Reshaping an antibody against the acetolactate synthase 2 small subunit

Target, the acetolactate synthase 2 small subunit from Gammaproteobacteria: MKHTLFIVAKQRPEVLERLLRVTRHRGFSIINMQVHLNDEGLIEVNMQVQSARAVTLLSNQLDKLIDVTCCEVLNNANSAHCANE

Starting antibody Fv: VH: EVQLQESGPSLVKPSQTLSLTCSVTGDSITLNYYSWIRKFPGNKLEYMGYISSDGNTYYHPSLKSRISITRDTSKNQHYLQLSSVTTEDTATYYCANTMRRYWGEGTLVTVSA VL: DIVLTQSPATLSVTPGDSVSLSCRASQSISRYLHWYQQKSHESPRLLIKYASIRDSGIPSRFSGSGSGTDFTLSINSVETEDFGMYFCQQTSNQPTTFGGGTKLEIK

The site covered a strand surface of the target, including Phe6, Lys10, His36 and Glu44, and an acidic loop bearing Asp39 and Glu40. The heavy chain mainly met that loop and Lys10, while the light chain lay across the strands and reached the C-terminal tail. Residues are numbered sequentially along each chain, not by an antibody scheme. Nothing here was measured: structures and binding effects alike were computational predictions.

Mutant 1 combined heavy-chain Thr98Ala with light-chain Arg31Tyr. Thr98, in CDR-H3, had rested on the target's Leu42, and Arg31, in CDR-L1, on its Phe6 and Leu74. The model expected binding to fall. It could not place the mutant reliably, and neither mutation could be singled out. The starting antibody remained the working design.

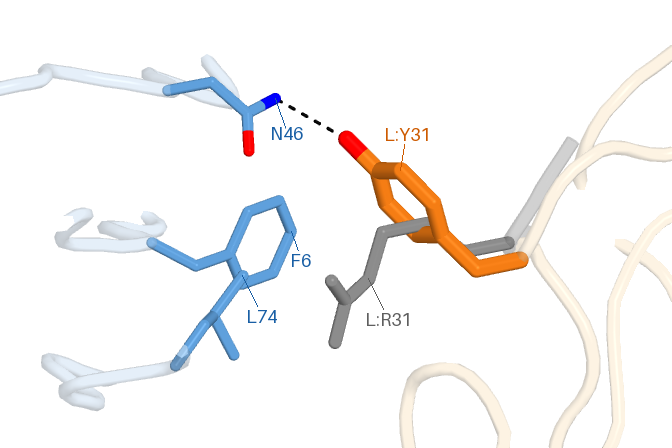
Light-chain Arg31Tyr near Phe6, Asn46 and Leu74, with the old side chain gray, the new one orange and target residues blue. Dashes in these pictures mark polar contacts in a single prediction; some don't hold up in repeat predictions, and the text doesn't count them.

Mutant 2 paired heavy-chain Arg101Lys with light-chain Tyr50Arg. Arg101 had only grazed the target's Glu85, whereas Tyr50, in CDR-L2, covered its Phe6, Val8 and Glu44 and hydrogen-bonded to the last. Under this pair, predicted binding was worse, with no dependable pose. Removing a ring from a partly hydrophobic patch was the likelier cause, though it was not tested alone.

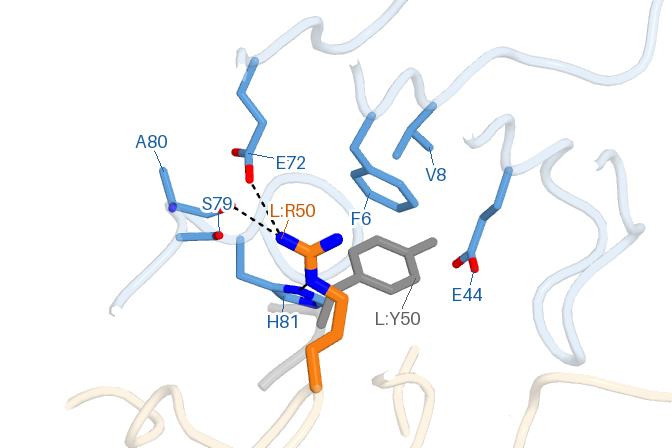
Light-chain Tyr50Arg near the target's Phe6, Val8 and Glu44.

Mutant 3 was light-chain Tyr32Ser, replacing a CDR-L1 ring that lay against the target's His36 and Glu44. The model said this weakened the interface, and it found no settled binding arrangement. Serine was probably too short to reach either partner.

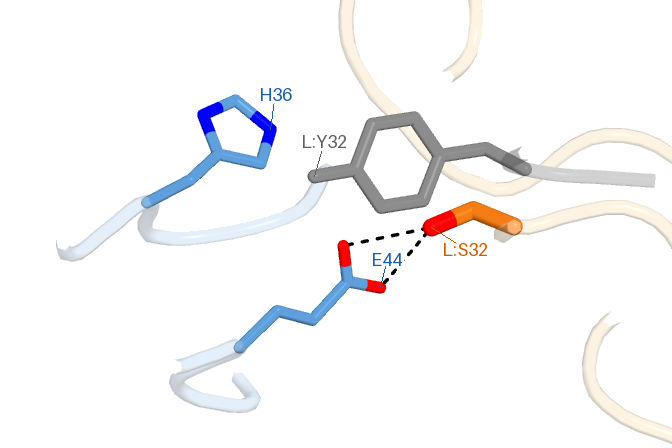
Light-chain Tyr32Ser beside the target's His36 and Glu44.

Mutant 4, light-chain Tyr32Lys/Ser92Thr, changed the same tyrosine and a CDR-L3 serine with no lasting target contact. Its affinity was estimated to be lower than the working design's, and its pose was uncertain. A positive charge near Glu44 was apparently not sufficient, although Thr92 could have shared the blame.

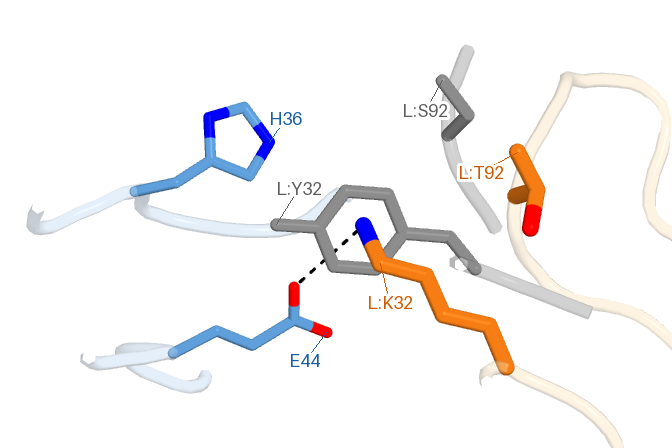
Light-chain Tyr32Lys/Ser92Thr, with the target's His36 and Glu44.

Mutant 5 was heavy-chain Arg100Gln, at a CDR-H3 residue that formed a salt bridge with the target's Glu40. The prediction: a worse binder, which could not be placed with confidence. Neutral glutamine cannot form that bridge, suggesting that the charge helped anchor the acidic loop.

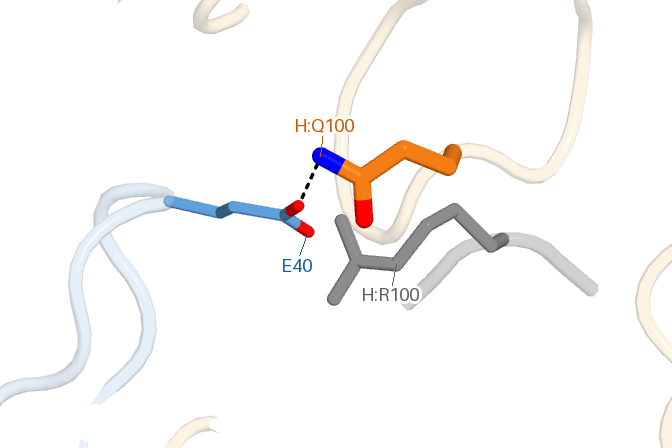
Heavy-chain Arg100Gln beside the target's Glu40.

Mutant 6 was light-chain Ser52Gln/Ile53Tyr, in CDR-L2. Ser52 had brushed the target's Ala80, and Ile53 nestled among its Phe6, Cys70, Glu72 and Cys82. Against the working design, this mutant lost on predicted affinity and lacked a reliable pose. The larger side chains may have crowded a spot that suited compact isoleucine.

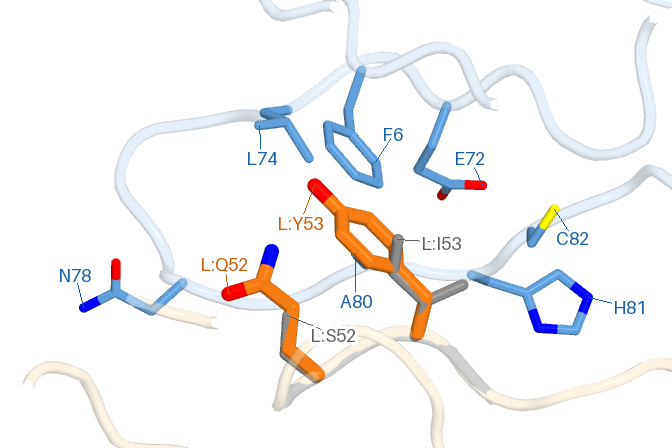
Light-chain Ser52Gln/Ile53Tyr laid onto the earlier design's pose, near the target's Phe6, Glu72, Ala80 and Cys82.

Mutant 7 was light-chain Ser56Leu/Thr91Val. Ser56 had touched the target's Glu85, while Thr91, in CDR-L3, had no regular partner. For this pair, the model expected binding to drop, and no clear pose emerged. Both mutations traded hydroxyls for hydrophobic groups, perhaps a poor match for an acidic surface.

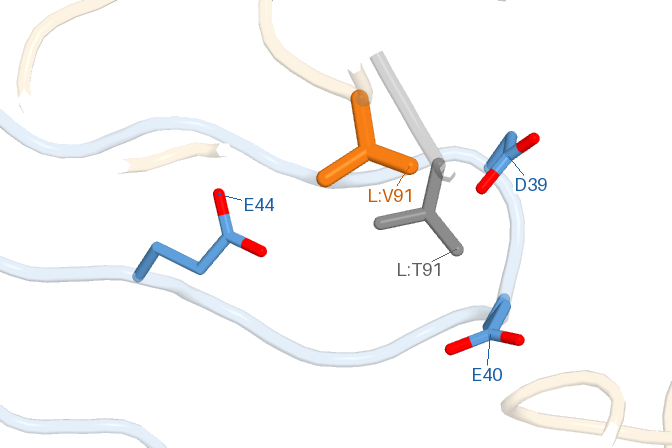
Light-chain Thr91Val, with the target's Asp39, Glu40 and Glu44.

Mutant 8, light-chain Tyr32His, offered a smaller ring to the target's His36 and Glu44. Under this mutation, computed binding was worse and the placement doubtful. Histidine, shorter than tyrosine and mostly uncharged, may have offered neither enough reach nor a strong attraction to the glutamate.

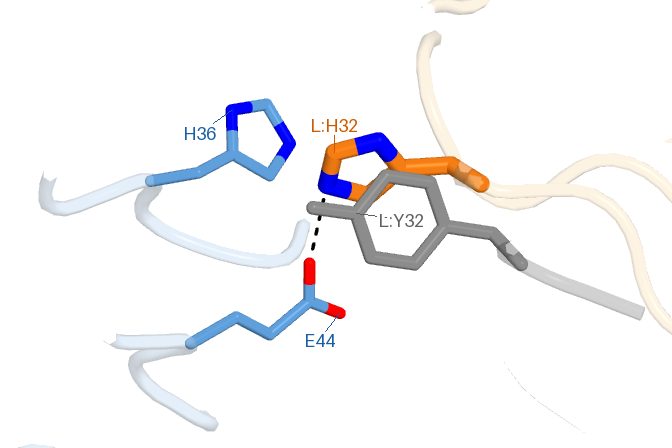
Light-chain Tyr32His beside the target's His36 and Glu44.

Mutant 9 joined heavy-chain Asn32Asp to light-chain Tyr32Arg. The CDR-H1 asparagine had hydrogen-bonded to the target's Lys10, and the tyrosine leaned on His36 and Glu44. The model said the pair strengthened the interface, and it became the working design. Asp32 formed a salt bridge with Lys10, while Arg32 formed another with Glu44 and both touched and hydrogen-bonded to His36. Heavy-chain Tyr50 also picked up the target's Glu40. Arginine's flat, charged tip may have combined a ring's surface with ion pairing, as lysine could not, but the two mutations shared the credit.

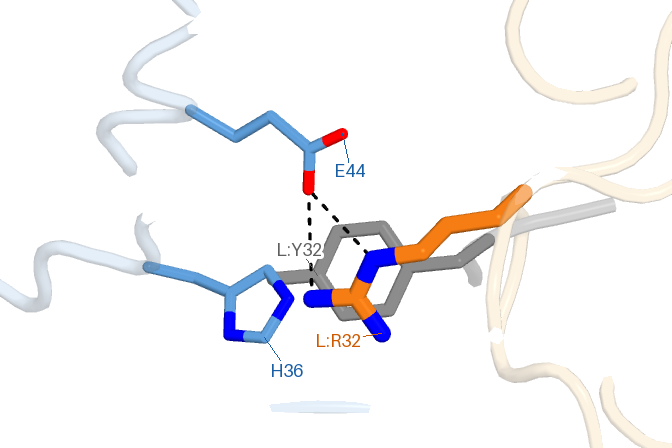
Light-chain Tyr32Arg beside the target's His36 and Glu44.

Mutant 10 was heavy-chain Asp32Tyr/Tyr50Ala. Asp32 had paired with the target's Lys10, and Tyr50, in CDR-H2, lay against Asp39 and Glu40 and hydrogen-bonded to the Asp39 backbone. Affinity was estimated to be below the working design's. Tyr32 touched and hydrogen-bonded to Lys10 without a salt bridge, Ala50 made no lasting contact, and heavy-chain Leu31 lost its backbone hydrogen bond to the target's Arg12. Any of these losses could have mattered.

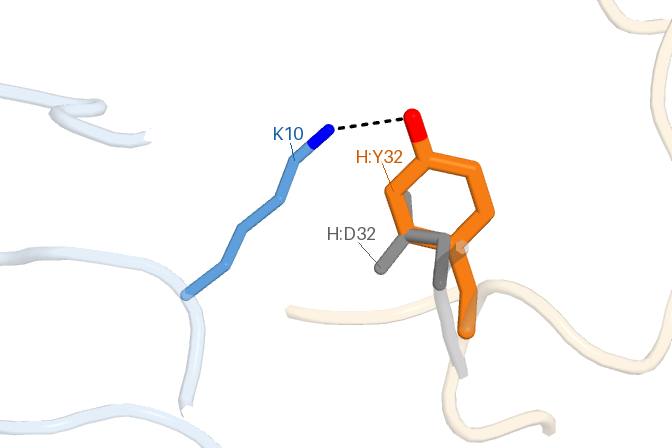
Heavy-chain Asp32Tyr beside the target's Lys10.

Mutant 11 was light-chain Ser30Lys, at a CDR-L1 position then without a consistent target partner. The computed result: a worse binder. Lys30 reached Asn84 in the target's tail but formed no salt bridge, and the contacts did not explain the decline.

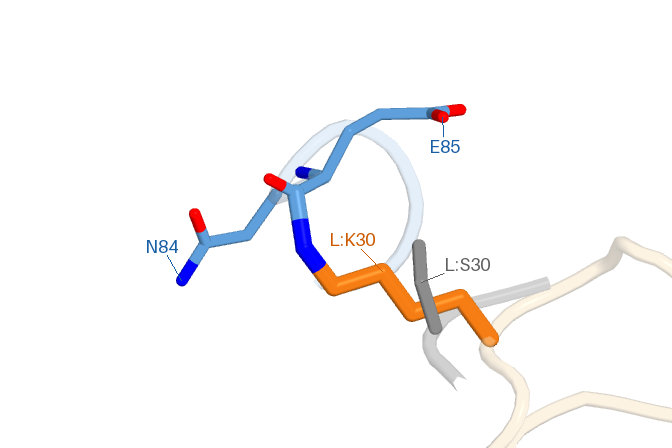
Light-chain Ser30Lys near the target's Asn84 and Glu85.

Mutant 12 combined heavy-chain Thr98Met with light-chain Arg32Ser. Thr98 had touched the target's Leu42, and Arg32 engaged His36 and Glu44. Against the working design, the mutant lost heavily on predicted affinity and had no trustworthy pose. Serine again probably left both partners out of reach, though the bulkier methionine may have contributed.

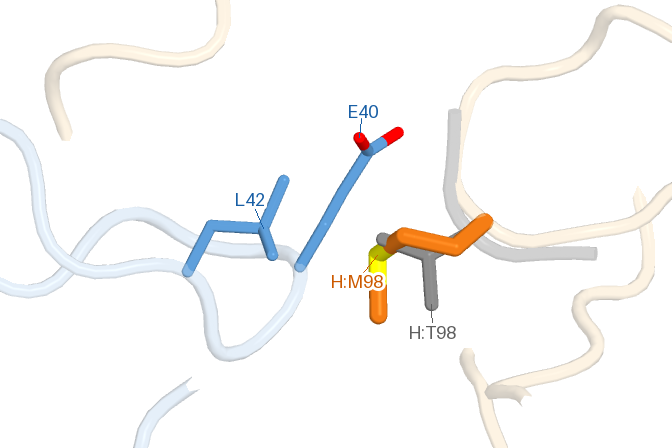
Heavy-chain Thr98Met near the target's Glu40 and Leu42.

Mutant 13 was light-chain Arg31Tyr alone, where the arginine now touched only the target's Phe6. The model expected binding to rise, and the mutation was carried forward. Tyr31 lay against Phe6 and His81 and hydrogen-bonded to Asn46, while heavy-chain Asp27 gained a salt bridge to the target's Lys10. A hydroxyl-tipped ring seemed to suit these aromatic and polar neighbours. Mutant 1 had included it too, but with Thr98Ala and before the two new charges arrived, so context probably mattered.

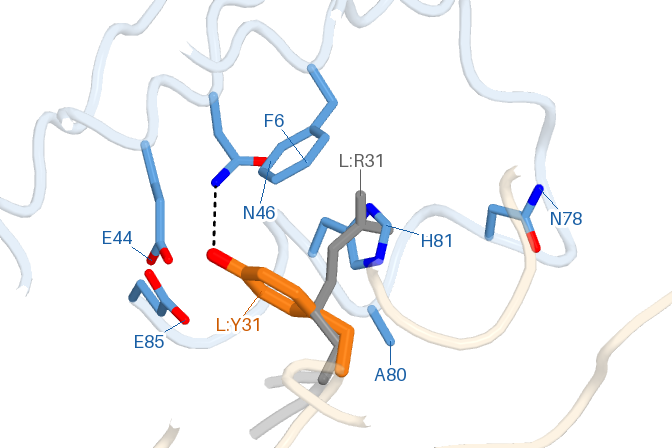
Light-chain Arg31Tyr among the target's Phe6, Asn46 and His81.

Mutant 14, light-chain Ile53Arg, replaced the isoleucine touching the target's Phe6, Cys70 and Glu72. Under this mutation, predicted binding was far worse. Arg53 kept Cys70 and formed a salt bridge with Glu72, but let go of Phe6. In the heavy chain, Asp27 lost the target's Lys10, and Tyr47 and Tyr50 lost contacts with Glu40. As with tyrosine earlier, a larger side chain here may have shifted the whole antibody.

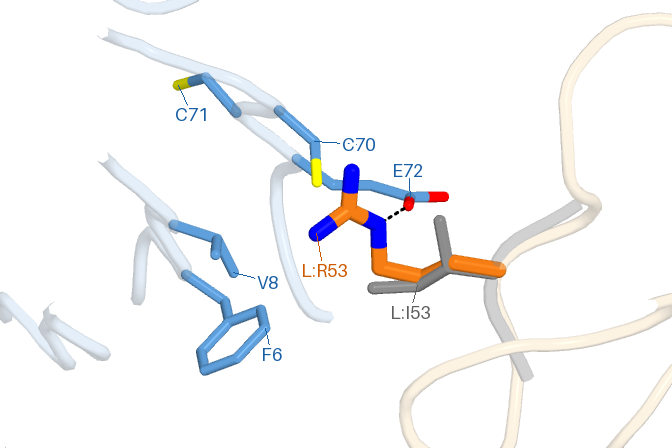
Light-chain Ile53Arg near the target's Phe6, Cys70 and Glu72.

Mutant 15 was light-chain Thr96Tyr, at a CDR-L3 residue that just skimmed the target's Glu40. The model said it strengthened the interface, making this the working design. Tyr96 rested on Glu40 and hydrogen-bonded to the Asp39 backbone. In the heavy chain, Tyr47 gained contact with Glu40, Tyr50 a hydrogen bond to Asp39 and Leu31 contact with Arg12, although Asp27 lost its salt bridge. The longer side chain probably filled a gap beside the acidic loop.

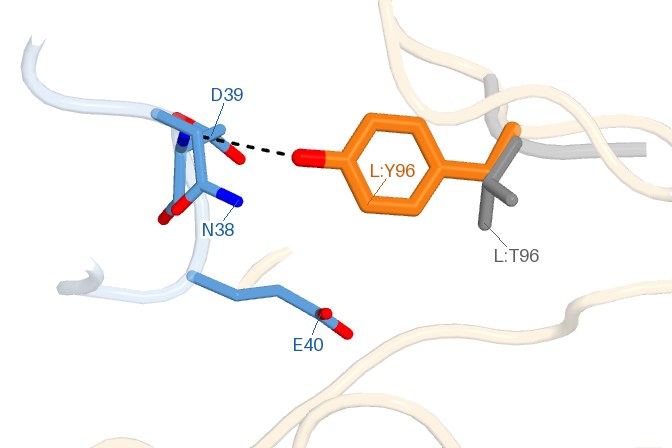
Light-chain Thr96Tyr beside the target's Asn38, Asp39 and Glu40.

Mutant 16 revisited light-chain Ser30Lys, with the serine now hydrogen-bonded to the target's Glu85. Its affinity was estimated to be close to the working design's, and it was not kept. Lys30 formed a salt bridge with Glu85 and a hydrogen bond to the Asn84 backbone, and light-chain Tyr31 also bonded to Glu85. Contacts with an exposed, possibly mobile tail may have been worth little.

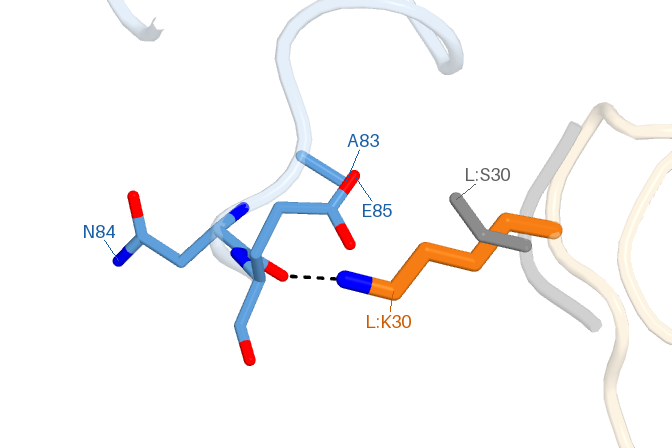
Light-chain Ser30Lys near the target's Ala83, Asn84 and Glu85.

Mutant 17 paired heavy-chain Thr98Ala with light-chain Ser30Lys, changing residues that met the target's Leu42 and Glu85, respectively. The prediction: essentially no change in binding, so the working design stood. Ala98 still touched Leu42, and Lys30 again engaged Asn84 and Glu85. Heavy-chain Asp27 and Asp32 added contacts with the target's Lys10, while Leu31 stopped leaning on Arg12. Threonine's hydroxyl seemed dispensable in this background.

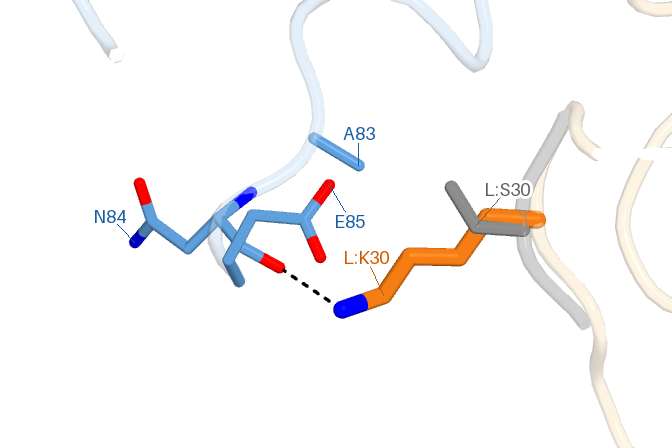
Light-chain Ser30Lys, with the target's Ala83, Asn84 and Glu85.

Mutant 18 combined heavy-chain Tyr34Trp, at a CDR-H1 position with no persistent target contact, with light-chain Ser30Lys, at the serine bonded to Glu85. Against the working design, it roughly tied on predicted affinity and was set aside. Trp34 found no steady partner, Lys30 made the same tail bonds, and light-chain Tyr31 moved its hydrogen bond from the target's Asn46 to Glu44. The larger ring apparently had nothing to add.

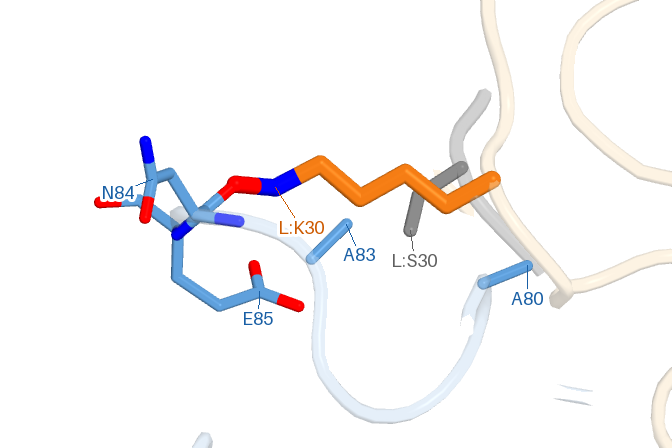
Light-chain Ser30Lys near the target's Ala80, Asn84 and Glu85.

The best design was mutant 15, carrying heavy-chain Asn32Asp and light-chain Arg31Tyr/Tyr32Arg/Thr96Tyr. It was predicted to bind far better than the starting antibody, with a confidently modelled interface.

Final Fv: VH: EVQLQESGPSLVKPSQTLSLTCSVTGDSITLDYYSWIRKFPGNKLEYMGYISSDGNTYYHPSLKSRISITRDTSKNQHYLQLSSVTTEDTATYYCANTMRRYWGEGTLVTVSA VL: DIVLTQSPATLSVTPGDSVSLSCRASQSISYRLHWYQQKSHESPRLLIKYASIRDSGIPSRFSGSGSGTDFTLSINSVETEDFGMYFCQQTSNQPYTFGGGTKLEIK

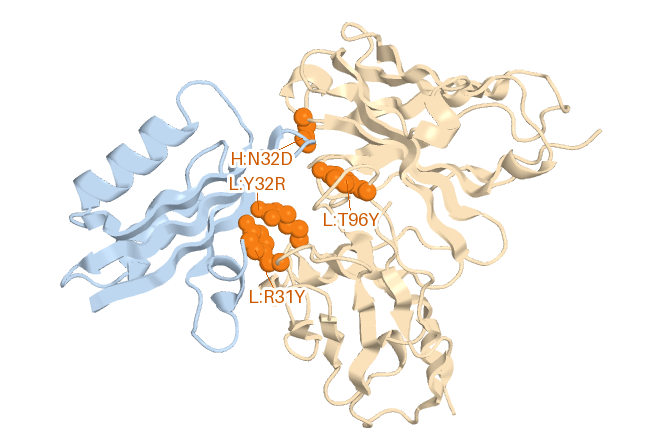
The final complex, with the target pale blue, the antibody pale orange and side chains that differ from the start as orange spheres.

The predictions favored complementary charges at three places: heavy-chain Asp32 facing the target's Lys10, heavy-chain Arg100 facing Glu40, and light-chain Arg32 facing Glu44 and His36. They also favored tyrosines that supplied both surface and hydrogen bonds, with heavy-chain Tyr47 and Tyr50 and light-chain Tyr96 around the Asp39–Glu40 loop, and light-chain Tyr31 and Tyr50 over the Phe6 patch. That patch also appeared to want a compact hydrophobic residue at light-chain 53, while threonine or alanine at heavy-chain 98 sufficed for the target's Leu42.

The modelling argued against short side chains at light-chain 32, large ones at light-chain 53, neutralizing heavy-chain Arg100 and, less directly, removing either chain's Tyr50. Nor did it reward every salt bridge: one to the target's Glu85 brought no predicted gain, and one to Glu72 came with lost hydrophobic contact and much weaker predicted binding.